Target, a DUF1493 family protein from Flavobacterium: MPLSLGLRDEENERINNQLKKLISLVFVPDGWSDTTADEDLSQIGLSLGKLKGITPDELNNHLKDTGLDWANIELFADFMAELSQKQEFENLKPKAVSLYSFIQMGSKMFSFDITSKIARLKQ

Starting design, a 70-residue minibinder: SEQLKLLIDGFAEYMENAIRDLRQLIREAIEARGDREKLREIRRKINSLLDNVGASVEYYLRKKRELEAQ

In silico complex, binder last:
């Protein structure tokens, strides 16, 4: 079997671990650093500055074009939702809502978890 | 309950979108008459969509039962 069949699953697992790390850093008061976040985001072609300026459609397309699976795109939306609770990043909230909607439309799968996450952000 | 209403409304929206997607795939199949490779691709997409809908219905019914038992 060609080795290439395992590379996409391994890449998505690596990205999954990175996103879980990013999310955990948002909750740690002294653990958050823009430099650390930018290092992790740079591996998928992003940065905190880019997130502030990117449109929802541009972000959705970027994550899909980077090759993230839907589970990782949901984790990224979770990261943006948690980050949006900081005053500096409030403009990420509608982008997270858009990304959650993008997941359901693209995956063609109904998820009550995603439905609930959207409702929570809009309240 | 608010969660039950959210579940029902969210699933209804999902189903409306799935039906719209199915109608579009059927239109594409009609337009692809005579192109066997394209028709085979469209068939695969339709089958995948129907499988996803079936799984989503089962998930929805299970979730509905869970919320009704609370």
């Amino acid at each position: 079997m060609p080795l290439s069949l395992g590379l996409r699953d391994e890449e998505n697992e690596r990205i999954n671990n990175q996103l879980k790390k990013l999310i955990s850093l948002v909750f740690v008061p002294d653990g958050w650093s823009d430099t650390t976040a930018d290092e992790d985001l740079s591996q998928i072609g992003l940065s905190l500055g880019k997130l502030k300026g990117i449109t929802p459609d541009e972000l959705n397309n970027h994550l899909k074009d980077t090759g993230l699976d839907w589970a990782n795109i949901e984790l990224f939306a979770d990261f943006m939702a948690e980050l949006s609770q900081k005053q500096e990043f409030e403009n990420l909230k509608p982008k997270a809502v858009s990304l959650y909607s993008f997941i359901q439309m693209g995956s063609k799968m109904f998820s009550f978890d995603i439905t609930s996450k959207i409702a929570r952000l809009k309240q | 309950s608010e969660q039950l209403k959210l579940l029902i409304d969210g699933f209804a929206e999902y189903m409306e979108n799935a039906i719209r997607d199915l109608r579009q795939l059927i239109r594409e199949a009609i337009e692809a008459r005579g192109d066997r490779e394209k028709l085979r691709e469209i068939r695969r997409k339709i089958n995948s969509l129907l499988d996803n809908v079936g799984a989503s219905v089962e998930y929805y019914l299970r979730k509905k039962r869970e919320l009704e038992a609370q």

The site was a target loop comprising Lys108, Met109 and Phe110, flanked by helical residues from Gln104 to Ala119; all residues numbered above 100 belong to the target. The binder's first helix lay along it from Leu6 to Asp21, and the second from Leu49 to Leu67. The consequences of each change were inferred from predicted complexes, so structures and outcomes alike were computed rather than measured. Each trial modified the best design so far, termed the parent sequence.

Trial 1 changed leucine 6 to valine and leucine 7 to tyrosine in the first helix. Leu6 had packed against Phe112, Thr115 and Ala119, and Leu7 against Phe110 and Phe112. Predicted affinity was severely compromised, and the pair was discarded. The variant could not be placed reliably on the target. Reshaping this hydrophobic patch may have spoiled its fit, though the two effects were not separated.

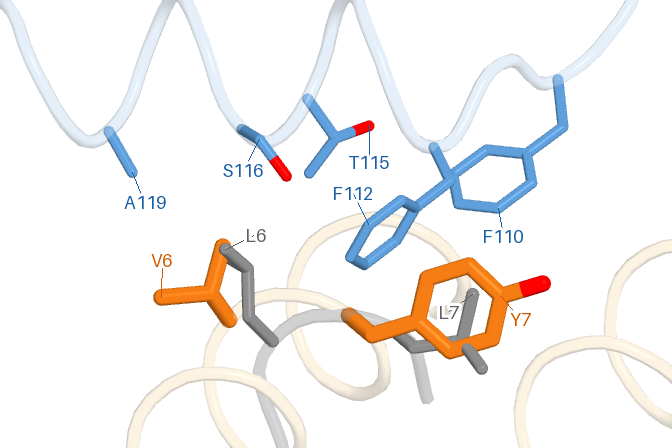
Leucine 6 to valine and leucine 7 to tyrosine, with old side chains gray, new ones orange, and target Phe110, Phe112, Thr115, Ser116 and Ala119 blue. In every panel, a dashed line is a polar contact in that particular model; the text follows the consensus of the predictions, so the two can differ.

Trial 2 changed tyrosine 14 to aspartate and asparagine 52 to alanine. Tyr14 had lain against Lys108, Met109 and Phe110 and hydrogen-bonded to the Lys108 backbone; Asn52 had touched Lys108 and Met109 and bonded to the Ser107 backbone. Introducing both was predicted to lower binding sharply, and neither was kept. No dependable binding mode emerged, plausibly because both helices lost their hold on the loop at once.

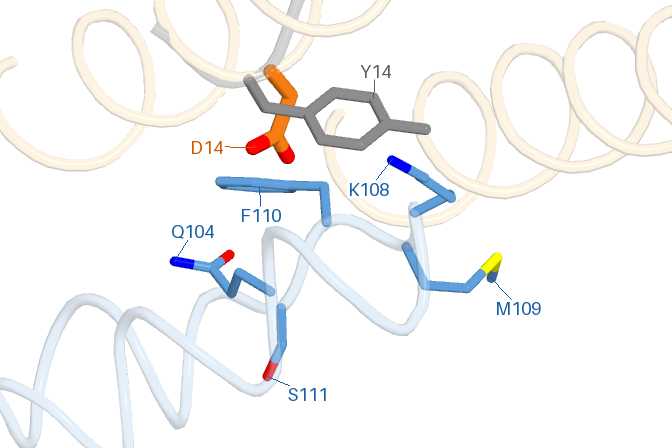
Tyrosine 14 to aspartate, overlaid on the earlier pose, near target Lys108, Met109 and Phe110.

Trial 3 changed glycine 10 to alanine and tyrosine 14 to tryptophan. Gly10 had only grazed Phe110 and Thr115, while Tyr14 had covered the loop. The modelled complex appeared more stable, and this variant became the parent sequence. Ala10 packed against Phe110 and Thr115, and Trp14 covered the loop while reaching Gln104. Binder Asn17 gained contact with Met105, although Ser56 stopped packing on Phe110 and the tyrosine's hydrogen bond was gone. The added methyl group and broader ring probably filled the interface better, but neither could be credited alone.

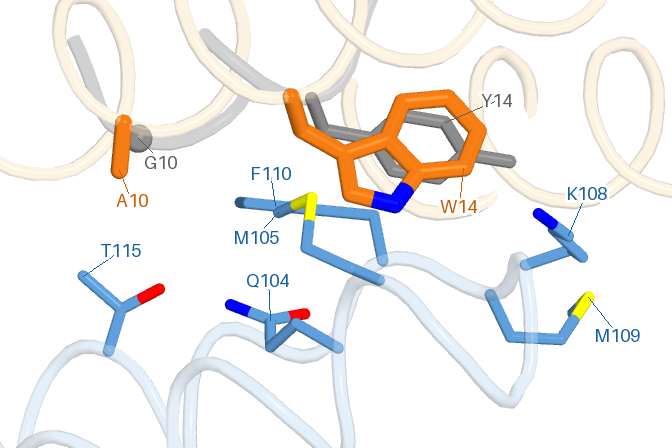
Tyrosine 14 to tryptophan and glycine 10 to alanine, with target Gln104, Met105, Lys108, Met109, Phe110 and Thr115.

Trial 4 changed glutamate 58 to arginine and tyrosine 59 to asparagine in the second helix. Glu58 had made no consistent contact; Tyr59 had touched Phe110, Ser111 and Phe112 and hydrogen-bonded to the Phe112 backbone. The changes seemed to do little to predicted binding and were not retained. Arg58 stayed clear of the target, and Asn59 only brushed Met109. Binder Leu6 lost Ala119 and Leu67 lost Phe112, but Asn52 bonded to the Ser107 backbone, Ala55 met Met109 and Ser56 met Phe110, perhaps offsetting the losses.

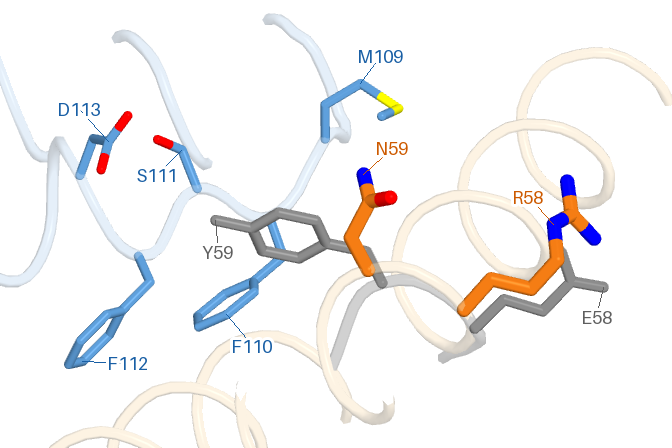
Tyrosine 59 to asparagine and glutamate 58 to arginine, beside target residues Met109 through Asp113.

Trial 5 changed only leucine 7 to tyrosine, replacing a side chain that had rested on Phe110 and Phe112. Computed affinity was greatly compromised, and the parent sequence stood. No trustworthy pose was found. With the surrounding binder residues as they were, there may have been too little room for the longer, rigid side chain.

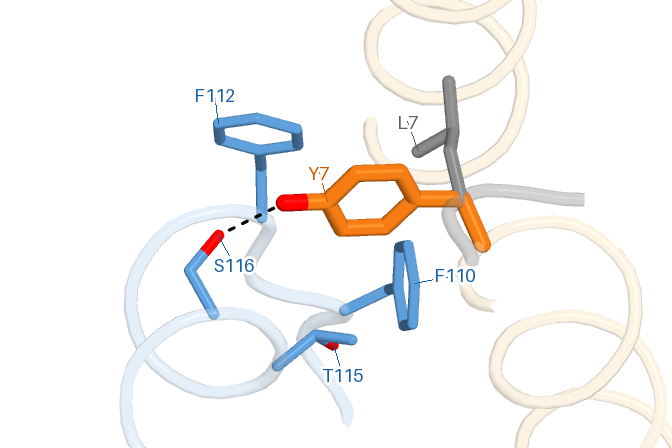
Leucine 7 to tyrosine, with target Phe110, Phe112, Thr115 and Ser116.

Trial 6 changed serine 48 to isoleucine, at a second-helix position without lasting target contact. Introducing it was predicted to leave binding essentially intact, and it was not carried forward. Ile48 also failed to engage the target, so its added hydrophobic surface presumably had nothing to pack against.

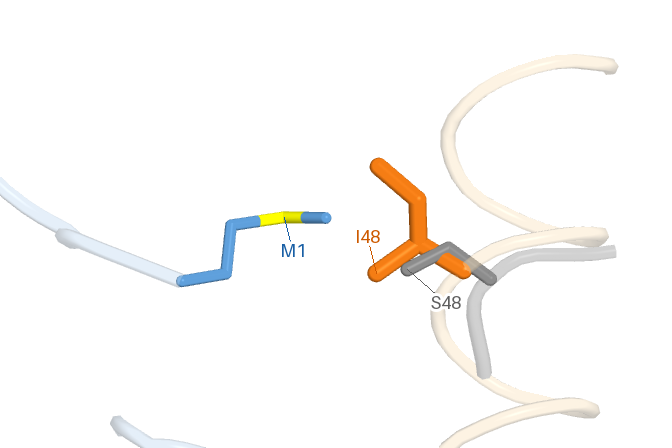
Serine 48 to isoleucine, with target Met1.

Trial 7 changed phenylalanine 11 to leucine, tryptophan 14 to tyrosine and alanine 55 to tyrosine. Phe11 had contacted Phe110, Trp14 had spanned Gln104 and the loop, and Ala55 had skimmed Met109. The modelled complex appeared far less stable, and the changes were dropped. The binder's position became uncertain. Since Tyr14 had been compatible with the starting interface, losing the ring at position 11 or crowding position 55 may have contributed.

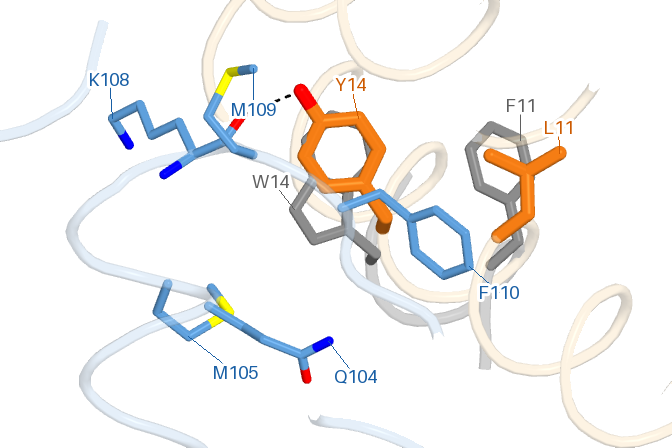
Tryptophan 14 to tyrosine and phenylalanine 11 to leucine, near target Gln104, Met105, Lys108, Met109 and Phe110.

Trial 8 changed lysine 5 to arginine and tyrosine 60 to phenylalanine; neither original residue had touched the target consistently. The changes seemed to do almost nothing in the prediction, and the parent sequence was retained. Neither replacement formed a stable contact, suggesting that both conservative substitutions lay outside the interface in this pose.

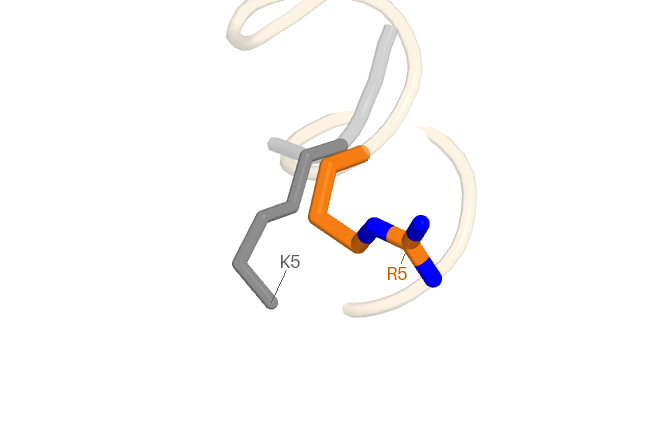
Lysine 5 to arginine, with no target residue close enough to be drawn.

Trial 9 changed leucine 7 to phenylalanine and aspartate 21 to alanine. Leu7 had contacted Phe110 and Phe112, and Asp21 had formed a salt bridge with Lys108. Expected affinity fell steeply, and the variant was set aside. It had no well-defined placement. Crowding at position 7, loss of the charge partner for Lys108, or both could have been responsible.

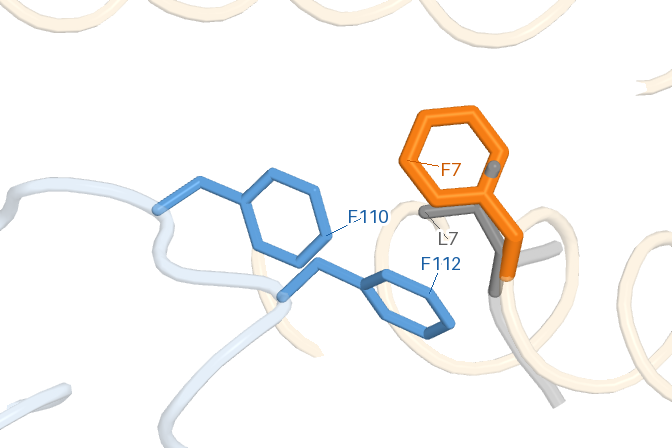
Leucine 7 to phenylalanine, beside target Phe110 and Phe112.

Trial 10 changed isoleucine 30 to arginine, farther along the first helix, where the isoleucine had made no regular contact. Introducing arginine left predicted binding about the same, and it was not adopted. Arg30 likewise lay away from the target, which probably explained the tolerance, although binder Leu6 lost its contact with Ala119.

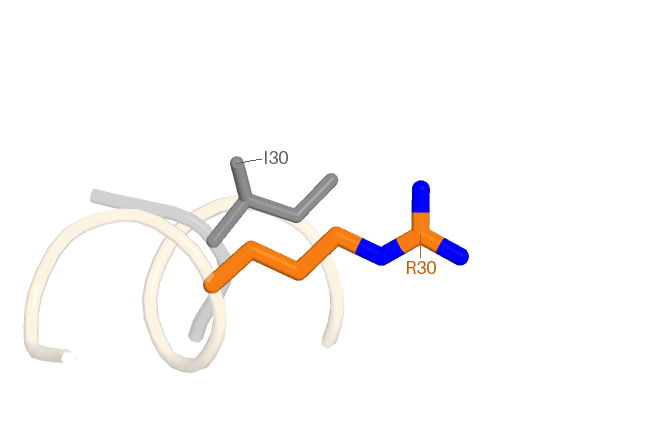
Isoleucine 30 to arginine, with no target residue within drawing range.

Trial 11 changed leucine 6 to tyrosine, tryptophan 14 to isoleucine and asparagine 52 to glutamate. Leu6 had touched Phe112, Thr115 and Ala119, Trp14 had covered Gln104 and the loop, and Asn52 had adjoined Lys108 and Met109. Carrying all three, the computed complex appeared much less stable, and none was kept. No reliable arrangement was obtained. Isoleucine probably could not replace the flat tryptophan surface, though the other changes may also have mattered.

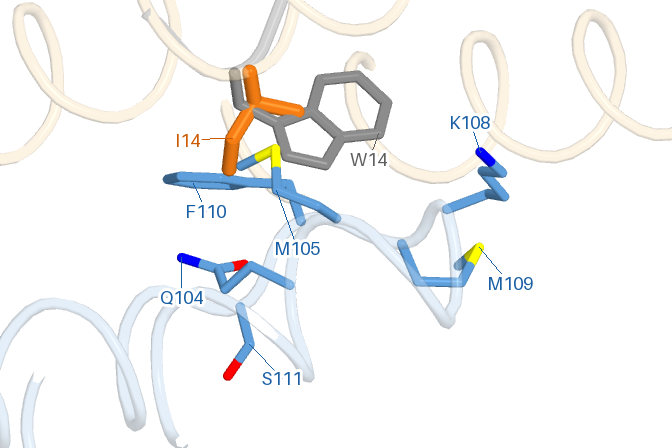
Tryptophan 14 to isoleucine, overlaid on the earlier pose, with target Gln104, Met105 and Lys108 through Ser111.

Trial 12 changed alanine 55 to isoleucine, where the alanine had scarcely reached Met109. The change seemed to make little difference to predicted binding, and the parent sequence stayed in place. Ile55 did pack against Met109, a chemically suitable partner, but that contact apparently added little.

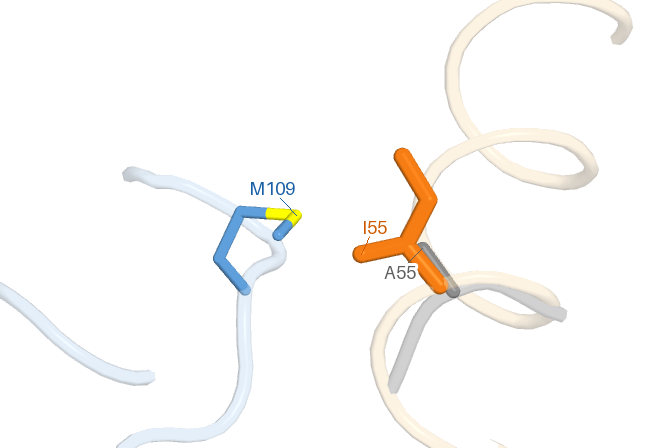
Alanine 55 to isoleucine, next to target Met109.

Trial 13 changed asparagine 17 to proline and asparagine 52 to tyrosine. Asn17 had leaned on Met105, and Asn52 on Lys108 and Met109. Modelled affinity was heavily compromised, and both changes were discarded. The binding mode was unresolved. Proline lacks the backbone hydrogen-bond donor used within a helix and may have distorted the first one, while tyrosine may have crowded the target loop.

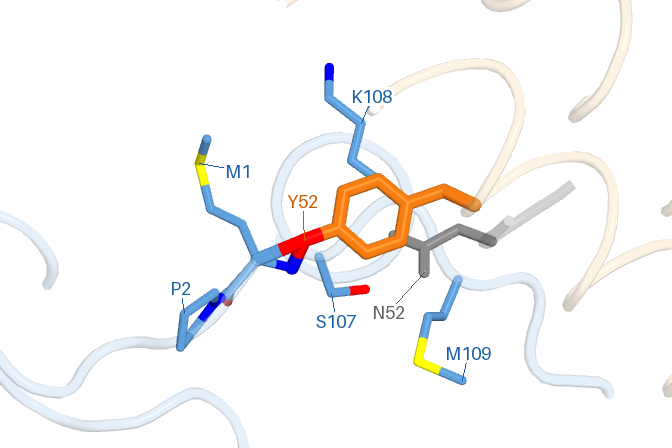
Asparagine 52 to tyrosine, with target Met1, Pro2, Ser107, Lys108 and Met109.

Trial 14 changed leucine 7 to tyrosine, alanine 18 to methionine and tyrosine 59 to asparagine. Leu7 and Tyr59 had both contacted Phe110 and Phe112, with Tyr59 also touching Ser111 and bonding to the Phe112 backbone; Ala18 had lacked a target partner. Introducing the three was predicted to raise binding, giving a new parent sequence. Tyr7 rested on Phe112, Met18 reached Met105 and Lys108, and Asn59 made no persistent contact. Binder Asn52 bonded to the Ser107 backbone and Ser56 packed on Phe110, whereas Leu6 lost Phe112, Thr115 and Ala119.

Tyr7 alone had been strongly unfavorable, and Asn59 roughly neutral alongside Arg58. Removing the ring at position 59 may therefore have made room for one at position 7, while Met18 may have added useful hydrophobic packing. Neither explanation was tested separately.

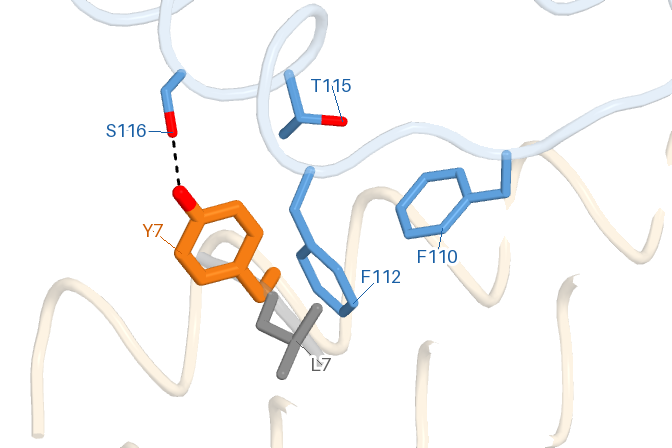
Leucine 7 to tyrosine, near target Phe110, Phe112, Thr115 and Ser116.

Trial 15 changed tyrosine 60 to phenylalanine, where the tyrosine had by then come into light contact with Phe110. The predicted complex appeared more stable, and the variant became the parent sequence. Phe60 packed against Phe110 and Phe112. Binder Leu6 regained Thr115 and Ala119, and Ala10 regained Thr115, while Ser56 lost its packing on Phe110. Removing the hydroxyl probably let the ring settle among the target phenylalanines. The same change had seemed neutral in trial 8, suggesting that its benefit depended on the changes from trial 14.

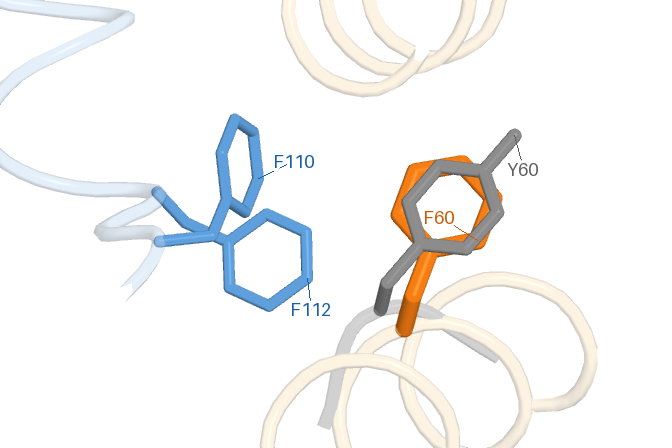
Tyrosine 60 to phenylalanine, with target Phe110 and Phe112.

Trial 16 changed methionine 18 to alanine and asparagine 52 to methionine. Met18 had touched Met105 and Lys108, and Asn52 had touched Lys108 and Met109. The changes seemed to hurt predicted binding and were not kept. Ala18 no longer reached the target, whereas Met52 retained the asparagine's packing partners. Lost packing at position 18 was thus the likelier cause, although a cost from Met52 was not excluded.

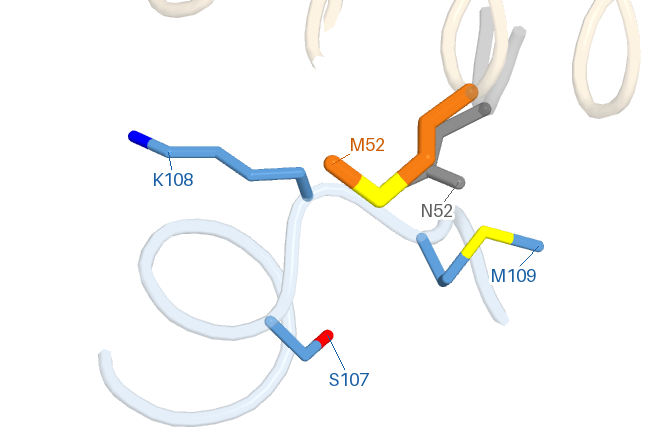
Asparagine 52 to methionine, beside target Ser107, Lys108 and Met109.

Trial 17 changed tyrosine 7 to leucine and phenylalanine 11 to aspartate. In the parent sequence, Tyr7 had contacted Phe112 and Thr115 and hydrogen-bonded to Ser116, and Phe11 had lain against Phe110. Predicted affinity was drastically compromised, and the pair was dropped. The binder could not be positioned with confidence. A charge beside the nonpolar Phe110 ring was probably costly, and losing the tyrosine's contacts may have compounded it.

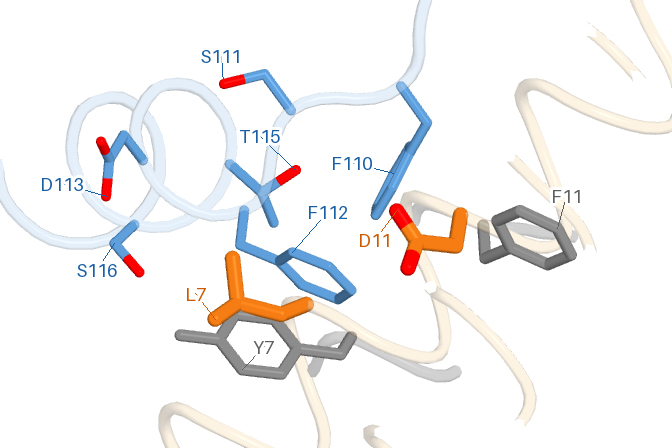
Tyrosine 7 to leucine and phenylalanine 11 to aspartate, overlaid on the earlier pose, near target Phe110, Phe112, Thr115 and Ser116.

Trial 18 changed methionine 18 to serine, leucine 49 to methionine and serine 56 to glutamate. Met18 had contacted Met105 and Lys108, Leu49 had flanked Lys108, and Ser56 had hydrogen-bonded to the Phe110 backbone. Introducing them was predicted to lower binding greatly, and the parent sequence was retained. Ser18 and Met49 made no lasting contact, and Glu56 lay against Met109 without the backbone bond. Binder Trp14 lost a contact with Met105, and Asn52 lost Met109 while bonding to the Lys108 backbone. Thinner packing around Lys108 and the missing serine bond could each have contributed.

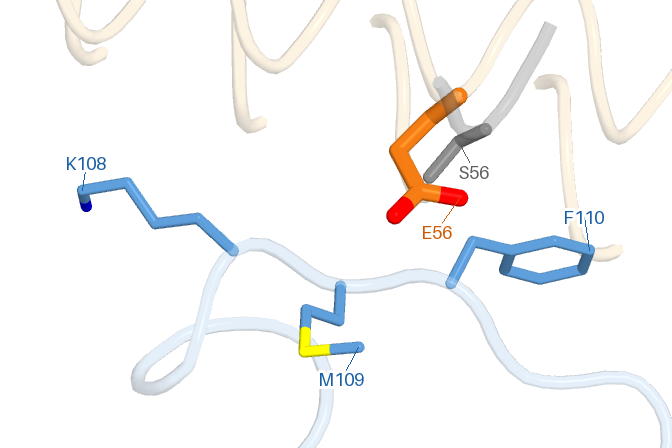
Serine 56 to glutamate, with target Lys108, Met109 and Phe110.

The best design overall came from trial 15: SEQLKLYIDAFAEWMENMIRDLRQLIREAIEARGDREKLREIRRKINSLLDNVGASVENFLRKKRELEAQ

It carried Tyr7, Ala10, Trp14, Met18, Asn59 and Phe60. Its interface was modelled with confidence, and its predicted binding was far better than that of the starting design.

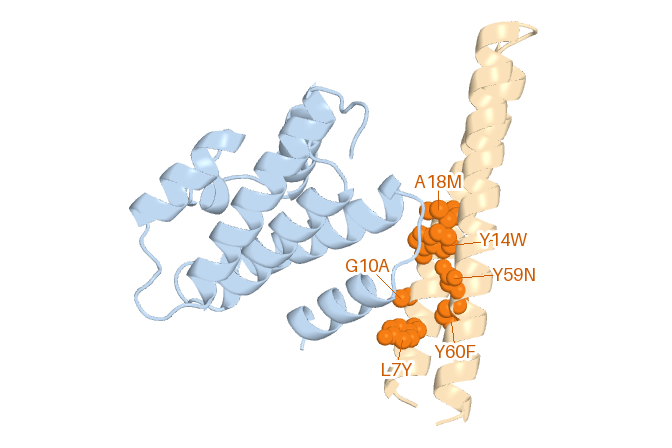
The whole final complex, with the target pale blue, the binder pale orange and side chains that differ from the start as orange spheres.

Overall, the predictions favored a largely nonpolar pocket around target Phe110 and Phe112, built from aromatic side chains at binder positions 7, 11 and 60 and a small alanine at 10, with Leu6 against Thr115 and Ala119 and Lys63 beside Phe112. They also favored a broad tryptophan at 14 across the loop and a long hydrophobic methionine at 18 against Met105 and Lys108. An acidic Asp21, together with Leu49 and Asn52, surrounded Lys108, and a small hydroxyl-bearing Ser56 bonded to the Phe110 backbone. Most of these preferences were inferred from combined changes.

The predictions disfavored combinations that shrank position 14 or 18, removed the charge at 21, placed an acid at 11 or 56, or put proline at 17. A ring at position 7 was unfavorable alongside Ala18 and Tyr59, and tyrosine was accepted there only with Met18 and Asn59. The changes tried at positions 5, 30, 48 and 58, and isoleucine at 55, offered no predicted gain.